The starting design was a 94-residue minibinder modelled against a DUF1330 domain-containing protein from Vibrio.

Starting design: SKELRRILREIKDDMAEFLRFLAGKGEGNAVFILFAVFIDVDEDEPIDEVNPAMLKSLKKAYEVLEEQIKKYGPKSPSPLKALEKLGKVIEENQ

Target: MTTTYLYIQFKIEDKDAFREYAQRVPETMKIYGGKMIAFNKSPIALHGELSSEACVLQEWPSVNAAKQWQDSPEYAPLKKLRDEKAMSKVKIIPIPAMQ

This is the structural model for those sequences.
């Protein structure tokens, strides 16, 4: 098992829905060993152009744990809230730790 | 309103150092919850009023901030000021 970071990019579409999502999602992640480690609402590029609006980093014990969470019954209602109201242009990029 | 945006920005600023401390303690989940409540306070658009969804979010922020202060101590007067202002906004909008 290799510690895996999820780099997630998204556009916030509904701020109230995003706040509801943000309050509820950490406890669903904790069940599968994940945690939030960074968030930038409005990233500023040090070089190049950004195409994204907001981004987060999550830490997981493995890519499989992150997948289990993504497909979990605990996350399902929040996944629906994310996709239907809170966010758009969601991209999820797993980055395994180098060791 | 401008007054509501100003108060929310003050709360965010009063918490800022404590949130950095919490992040260093591995409390990223708590930091994320608290940060998300105030995601739009630096925007130019007015915050209309505290609607029911926002009020629920502010109450959660109060609980999380209070819990973290109890767990670690406030480290300075600033997070206590933030908690007091947050409580006032909640009271005034119920």
């Amino acid at each position: 098992m290799t510690t895996t970071y999820l780099y997630i990019q998204f556009k916030i579409e509904d701020k109230d829905a995003f706040r509801e999502y943000a309050q509820r999602v950490p406890e669903t992640m904790k069940i599968y060993g994940g945690k939030m480690i960074a968030f930038n609402k409005s990233p500023i590029a040090l070089h190049g152009e950004l195409s994204s609006e907001a981004c987060v980093l999550q830490e997981w014990p493995s890519v499989n744990a992150a997948k289990q969470w993504q497909d979990s019954p605990e996350y399902a209602p929040l996944k629906k809230l994310r996709d239907e109201k809170a966010m758009s242009k969601v991209k999820i990029i797993p980055i395994p730790a180098m060791q | 309103s401008k007054e509501l945006r100003r108060i929310l920005r003050e709360i965010k600023d009063d918490m800022a150092e404590f949130l950095r401390f919490l992040a260093g303690k591995g409390e990223g989940n708590a930091v994320f919850i608290l940060f998300a409540v105030f995601i739009d306070v630096d925007e130019d658009e007015p915050i209309d009023e505290v609607n029911p969804a926002m009020l629920k979010s502010l109450k959660k922020a109060y609980e999380v901030l209070e819990e973290q202060i109890k767990k670690y101590g406030p480290k300075s007067p600033s997070p206590l000021k933030a908690l007091e202002k947050l409580g006032k906004v909640i009271e005034e909008n119920q």

Every structure and outcome here was computed, and none was measured in a laboratory. The binder's second helix lay across the target's Phe18, Pro26, Met36 and Phe39. The end of that helix and the following loop met the target's Lys15, Arg19 and Lys41, while the third helix reached its Asp16, Arg19 and Gln23. Each step changed the incumbent, the best design so far, and was judged against it.

The first step was p.Ile39Phe in the second helix, where isoleucine touched the target's Ile12, Lys15, Phe39 and Lys41. Predicted binding ended up about as before. The ring reached target Phe18 and Arg19 but lost target Phe39 and a backbone hydrogen bond to Lys41, while binder Phe32 left Phe18. Gains and losses may have cancelled, and the incumbent stayed.

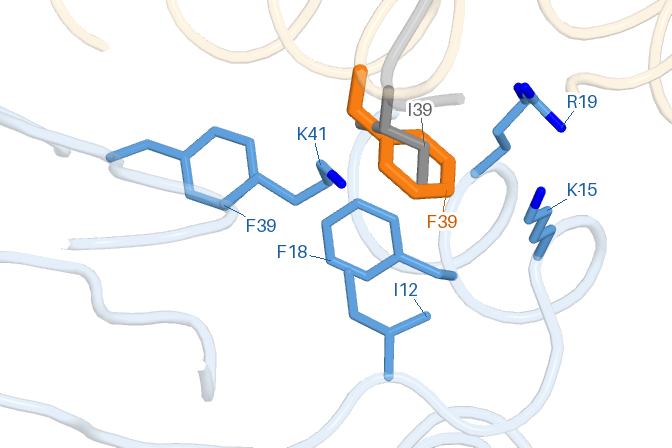
The p.Ile39Phe site, with the old side chain gray, the new one orange, and target Ile12, Lys15, Phe18, Arg19, Phe39 and Lys41 blue. Here and below, any dashes link polar atoms that lie close in one sampled model; some don't hold up in repeat predictions, and the text doesn't count them.

Next, p.Glu43Asp shortened a loop residue that formed salt bridges with target Lys15 and Lys41. Binding was expected to hold. Aspartate bridged the same lysines, suggesting that charge mattered more than reach. The change was not kept.

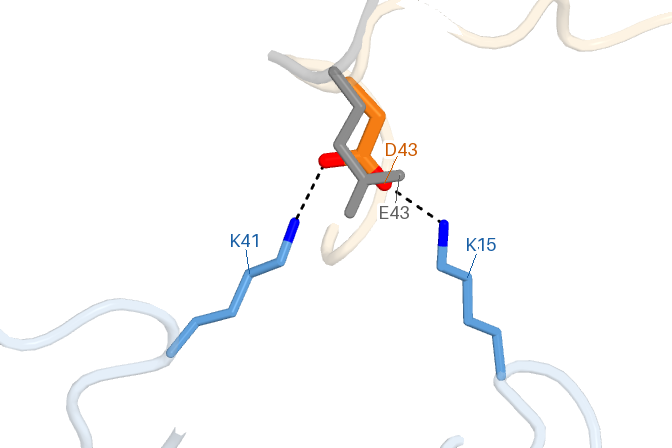
The p.Glu43Asp site with target Lys15 and Lys41.

In the second helix, p.Ile33Leu reshaped a side chain resting against target Gln23 and Pro26. Bearing this substitution, the binder was predicted to bind less strongly. Leucine kept Gln23 but lost Pro26, and binder Ile39 parted from target Lys15. Isoleucine, which branches nearer the backbone, probably fitted the proline ring better, and it stayed.

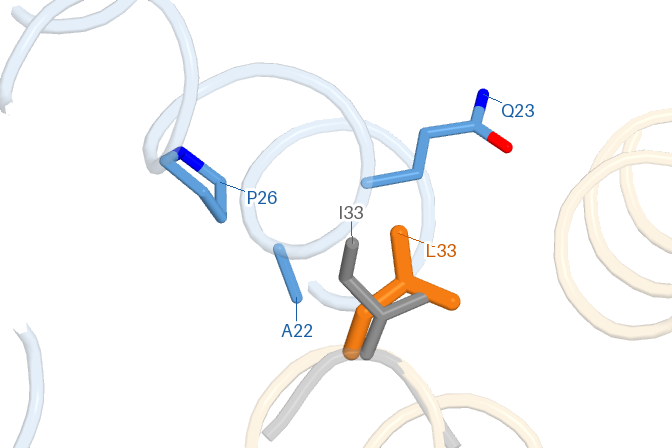
The p.Ile33Leu site with target Ala22, Gln23 and Pro26.

One turn along, p.Val37Asp replaced a valine whose backbone hydrogen-bonded to target Arg19. Given this change, the binder was expected to bind worse. Aspartate formed a salt bridge with Arg19, but the backbone bond disappeared, as did binder Ile39's contact with target Lys15. The new charge pair may not have repaid the cost of shedding water and placing aspartate in a helix. Valine remained.

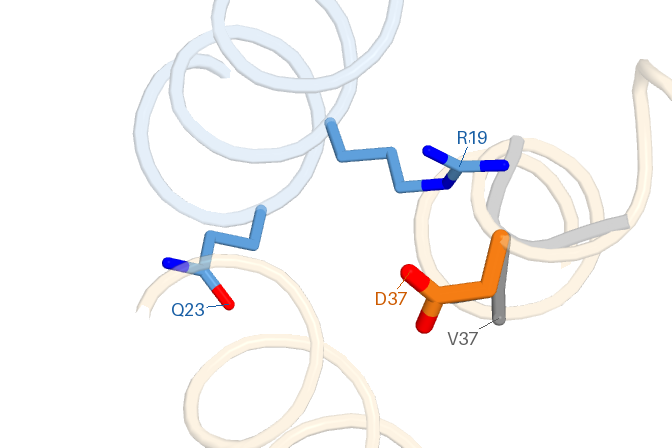
The p.Val37Asp site with target Arg19 and Gln23.

The change p.Asp40Met removed a second-helix acid that lay against target Lys15 and paired with Arg19. The computed verdict was a far worse binder. Methionine only grazed Arg19, and binder Ala36, Val37 and Ile39 lost their respective links to target Phe18, Arg19 and Lys15, although binder Glu45 gained a bridge to Lys15. The aspartate, which was retained, apparently anchored this stretch of helix.

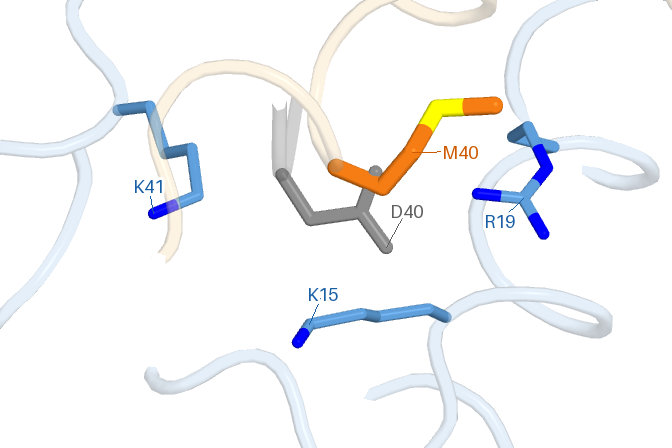
The p.Asp40Met site with target Lys15, Arg19 and Lys41.

With p.Phe35Tyr, a hydroxyl was added to a second-helix ring that leaned on target Phe39. The modelled binder ended up binding about as well as before. Tyrosine kept that contact, and its hydroxyl seemed to find no partner, so the incumbent stood.

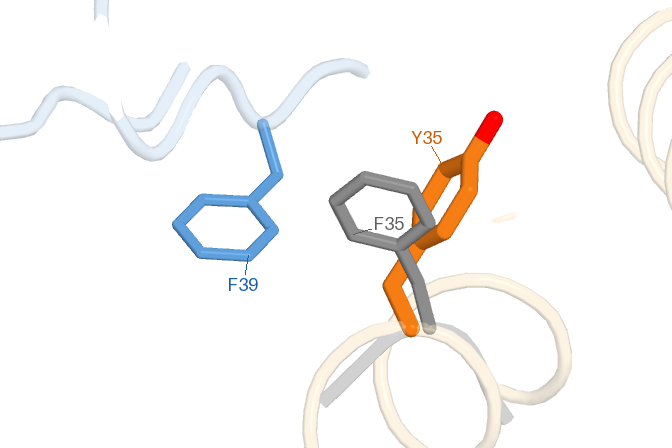
The p.Phe35Tyr site with target Phe39.

In the third helix, p.Ala53Met enlarged a residue touching target Asp16. Binding was predicted to stay level. Methionine still touched only Asp16, whose charged side chain presumably offered little to a longer nonpolar group. Alanine stayed.

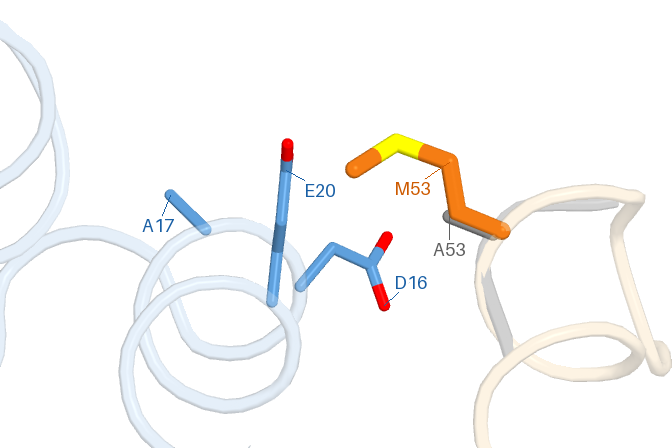
The p.Ala53Met site with target Asp16, Ala17 and Glu20.

Early in the second helix, p.Asn29Asp put a charge on a residue that contacted target Pro26 and hydrogen-bonded to the backbone of Met36. With this substitution, the binder was predicted to bind more strongly. Aspartate preserved those interactions and also met target Lys35. Elsewhere, binder Met54 reached target Arg19, while binder Ile39 left target Lys15. Attraction to the lysine at target position 35 plausibly helped, though no salt bridge appeared. This design became the incumbent.

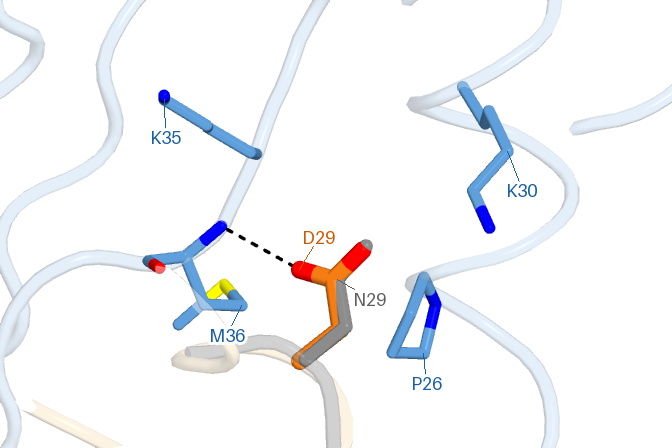
The p.Asn29Asp site with target Pro26, Lys30, Lys35 and Met36.

On that background, p.Ile39Gln replaced an isoleucine now nestled among target Ile12, Phe18, Phe39 and Lys41. The binder was expected to bind far worse for it. Glutamine kept only Phe18 and Lys41 and lost the backbone hydrogen bond to the latter, while binder Met54 left target Arg19. New polar links from binder Asp40 and Ser57 did not compensate. An amide probably suited this largely nonpolar patch poorly, and it was dropped.

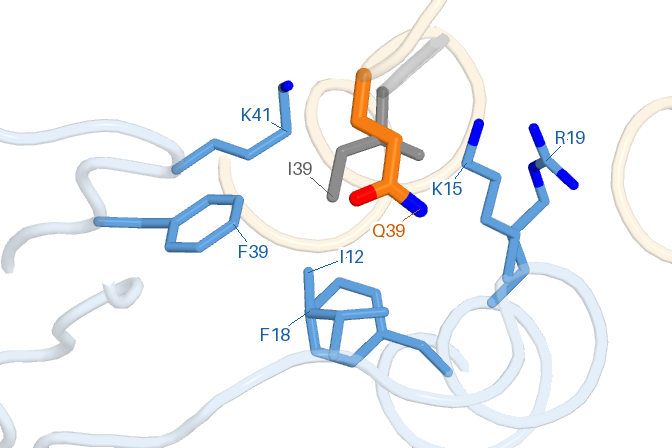
The p.Ile39Gln site with target Ile12, Lys15, Phe18, Arg19, Phe39 and Lys41.

Back in the loop, p.Glu43Val removed an acid that, in this incumbent, bridged to target Lys15. The prediction marked it as a worse binder. Valine merely brushed target Lys41, and binder Met54 lost target Arg19, though binder Ile39 regained Lys15. Losing the charge pair was the likely cost, and glutamate stayed.

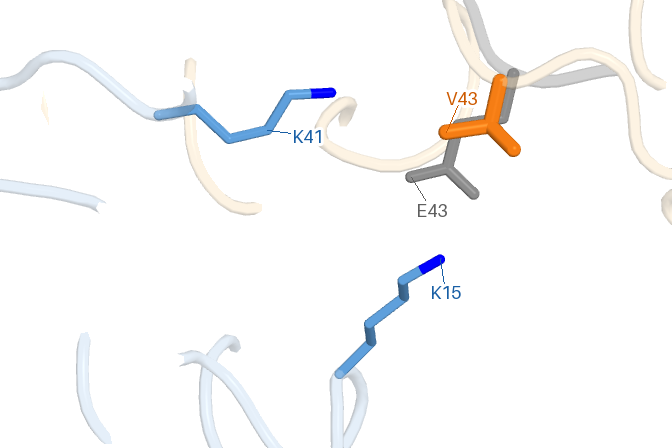
The p.Glu43Val site with target Lys15 and Lys41.

The next step, p.Phe35Gln, exchanged the ring lying against target Phe39 for an amide. Predicted binding ended up better. Glutamine still touched that phenylalanine, and binder Ile39 recovered its contact with target Lys15. A ring was evidently dispensable here, but the contacts did not clearly explain the gain. The change joined Asp29 in the incumbent.

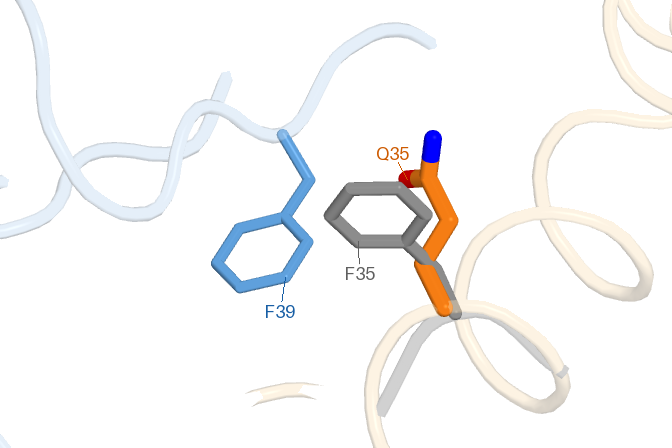
The p.Phe35Gln site with target Phe39.

Then p.Glu43Arg reversed the charge of the loop glutamate, now paired with target Lys15 and Lys41. Binding was expected to fall. Arginine traded those bridges for a hydrogen bond to the backbone of Lys41. Binder Asp42 picked up a bridge to that lysine, but binder Val37 lost its bond to target Arg19. Together with the aspartate and valine results, this suggested a preference for negative charge. The incumbent stood.

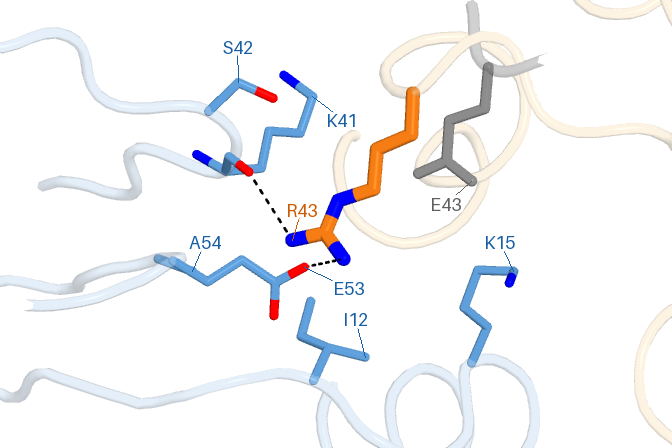
The p.Glu43Arg site with nearby target residues, including Ile12, Lys15 and Lys41.

The change p.Ile39Phe was then tried on the current incumbent, whose isoleucine contacted target Ile12, Lys15, Phe18, Phe39 and Lys41. Bearing the ring, the binder had about the same predicted affinity. Phenylalanine kept all those neighbours and added target Arg19, but binder Phe32 again lost target Phe18, hinting that the binder's rings competed for space. Isoleucine remained.

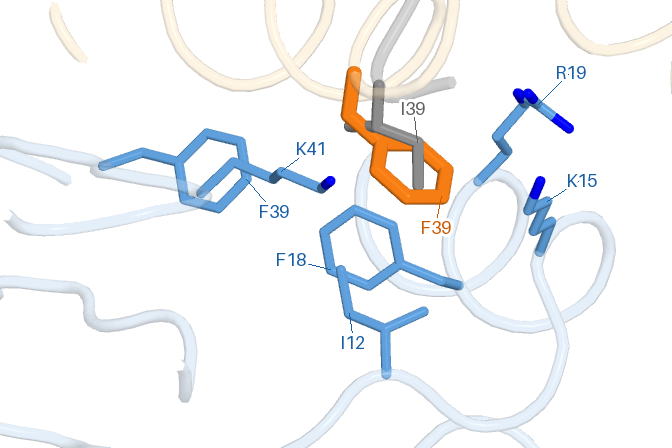
The p.Ile39Phe site amid target Ile12, Lys15, Phe18, Arg19, Phe39 and Lys41.

Further along the loop, p.Glu45Ser removed another acid paired with target Lys15. Given serine, the binder was predicted to bind much the same. Serine scarcely reached the lysine, so the bridge was perhaps redundant while binder Glu43 served the same partner. The change was set aside.

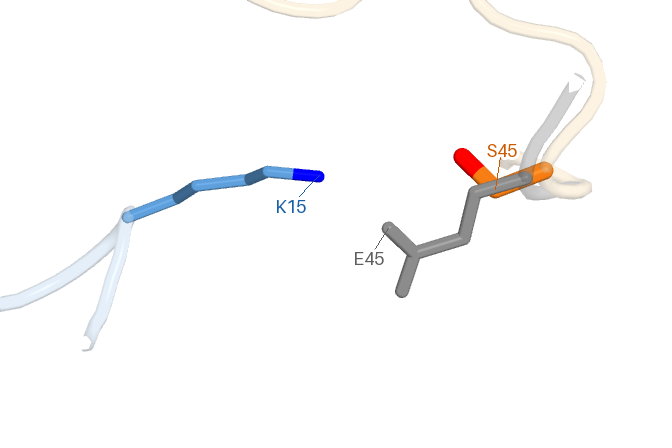
The p.Glu45Ser site with target Lys15.

With p.Asp40Ile, a branched nonpolar residue replaced the aspartate that touched target Lys15 and bridged to Arg19. The computed outcome was a worse binder. Isoleucine made only glancing contact with Arg19, binder Val37 lost its hydrogen bond to that arginine, and binder Ile39 left target Ile12. As with methionine, losing the acid seemed to loosen its neighbours too. Aspartate stayed.

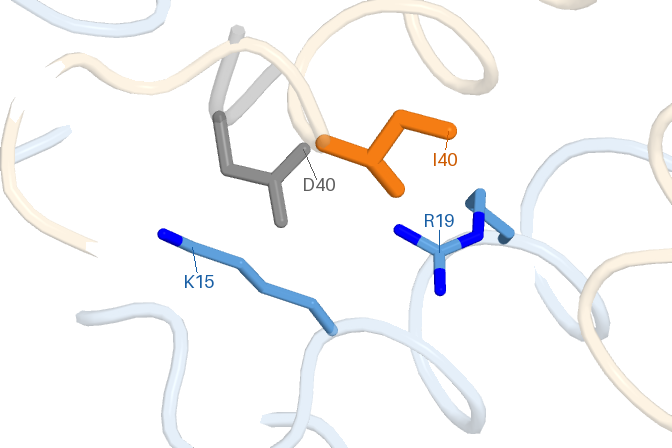
The p.Asp40Ile site with target Lys15 and Arg19.

In the third helix, p.Glu67Lys reversed a charge that had no lasting contact with the target. Modelled binding ended up about where it had been. Lysine found no steady partner either, probably being too distant, although binder Glu45 lost its bridge to target Lys15. The change was not adopted.

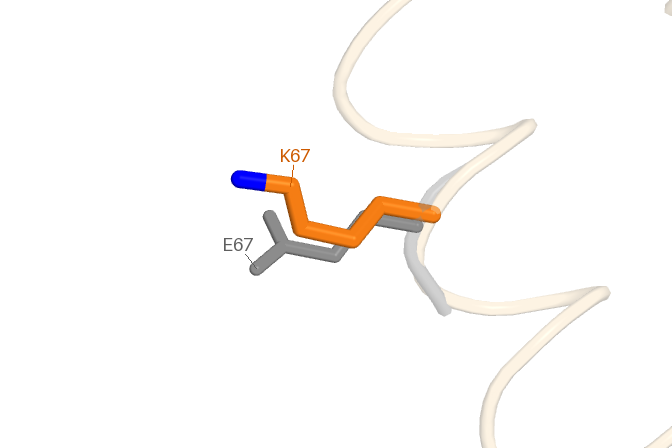
The p.Glu67Lys site, with no target residue near enough to be drawn.

The best design overall carried p.Asn29Asp and p.Phe35Gln. It was predicted to bind better than the start, and its interface was modelled with confidence.

Final design: SKELRRILREIKDDMAEFLRFLAGKGEGDAVFILQAVFIDVDEDEPIDEVNPAMLKSLKKAYEVLEEQIKKYGPKSPSPLKALEKLGKVIEENQ

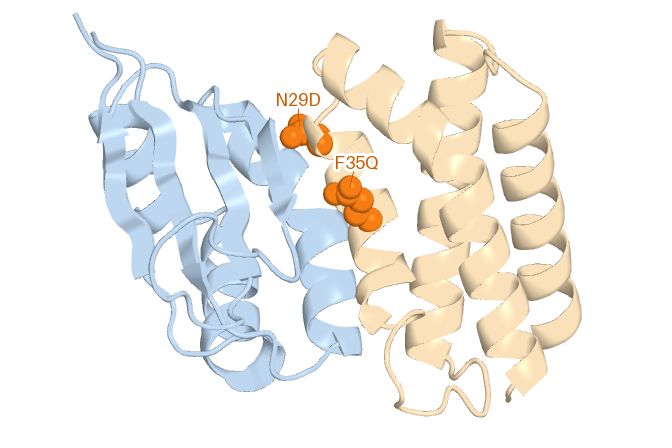
The final complex, with the target pale blue, the binder pale orange, and binder Asp29 and Gln35 as orange spheres.

The predictions favored a binder helix with a nonpolar middle and acids at either end. In the middle, isoleucine suited position 33 against target Pro26, and position 39 needed a hydrophobic side chain, isoleucine or phenylalanine, near target Ile12 and Phe18. Binder Phe32 and Ala36 also lined this surface but were never varied. At the ends, the preferred residues were Asp29 near target Lys35, Asp40 against target Arg19, and either acid at position 43 beside target Lys15 and Lys41. Glutamine was favored over a ring at binder position 35, while the changes tried at 45, 53 and 67 mattered little. The choices to avoid were nonpolar residues at 40, valine or arginine at 43, glutamine at 39, leucine at 33, and aspartate at 37, even though it made a salt bridge.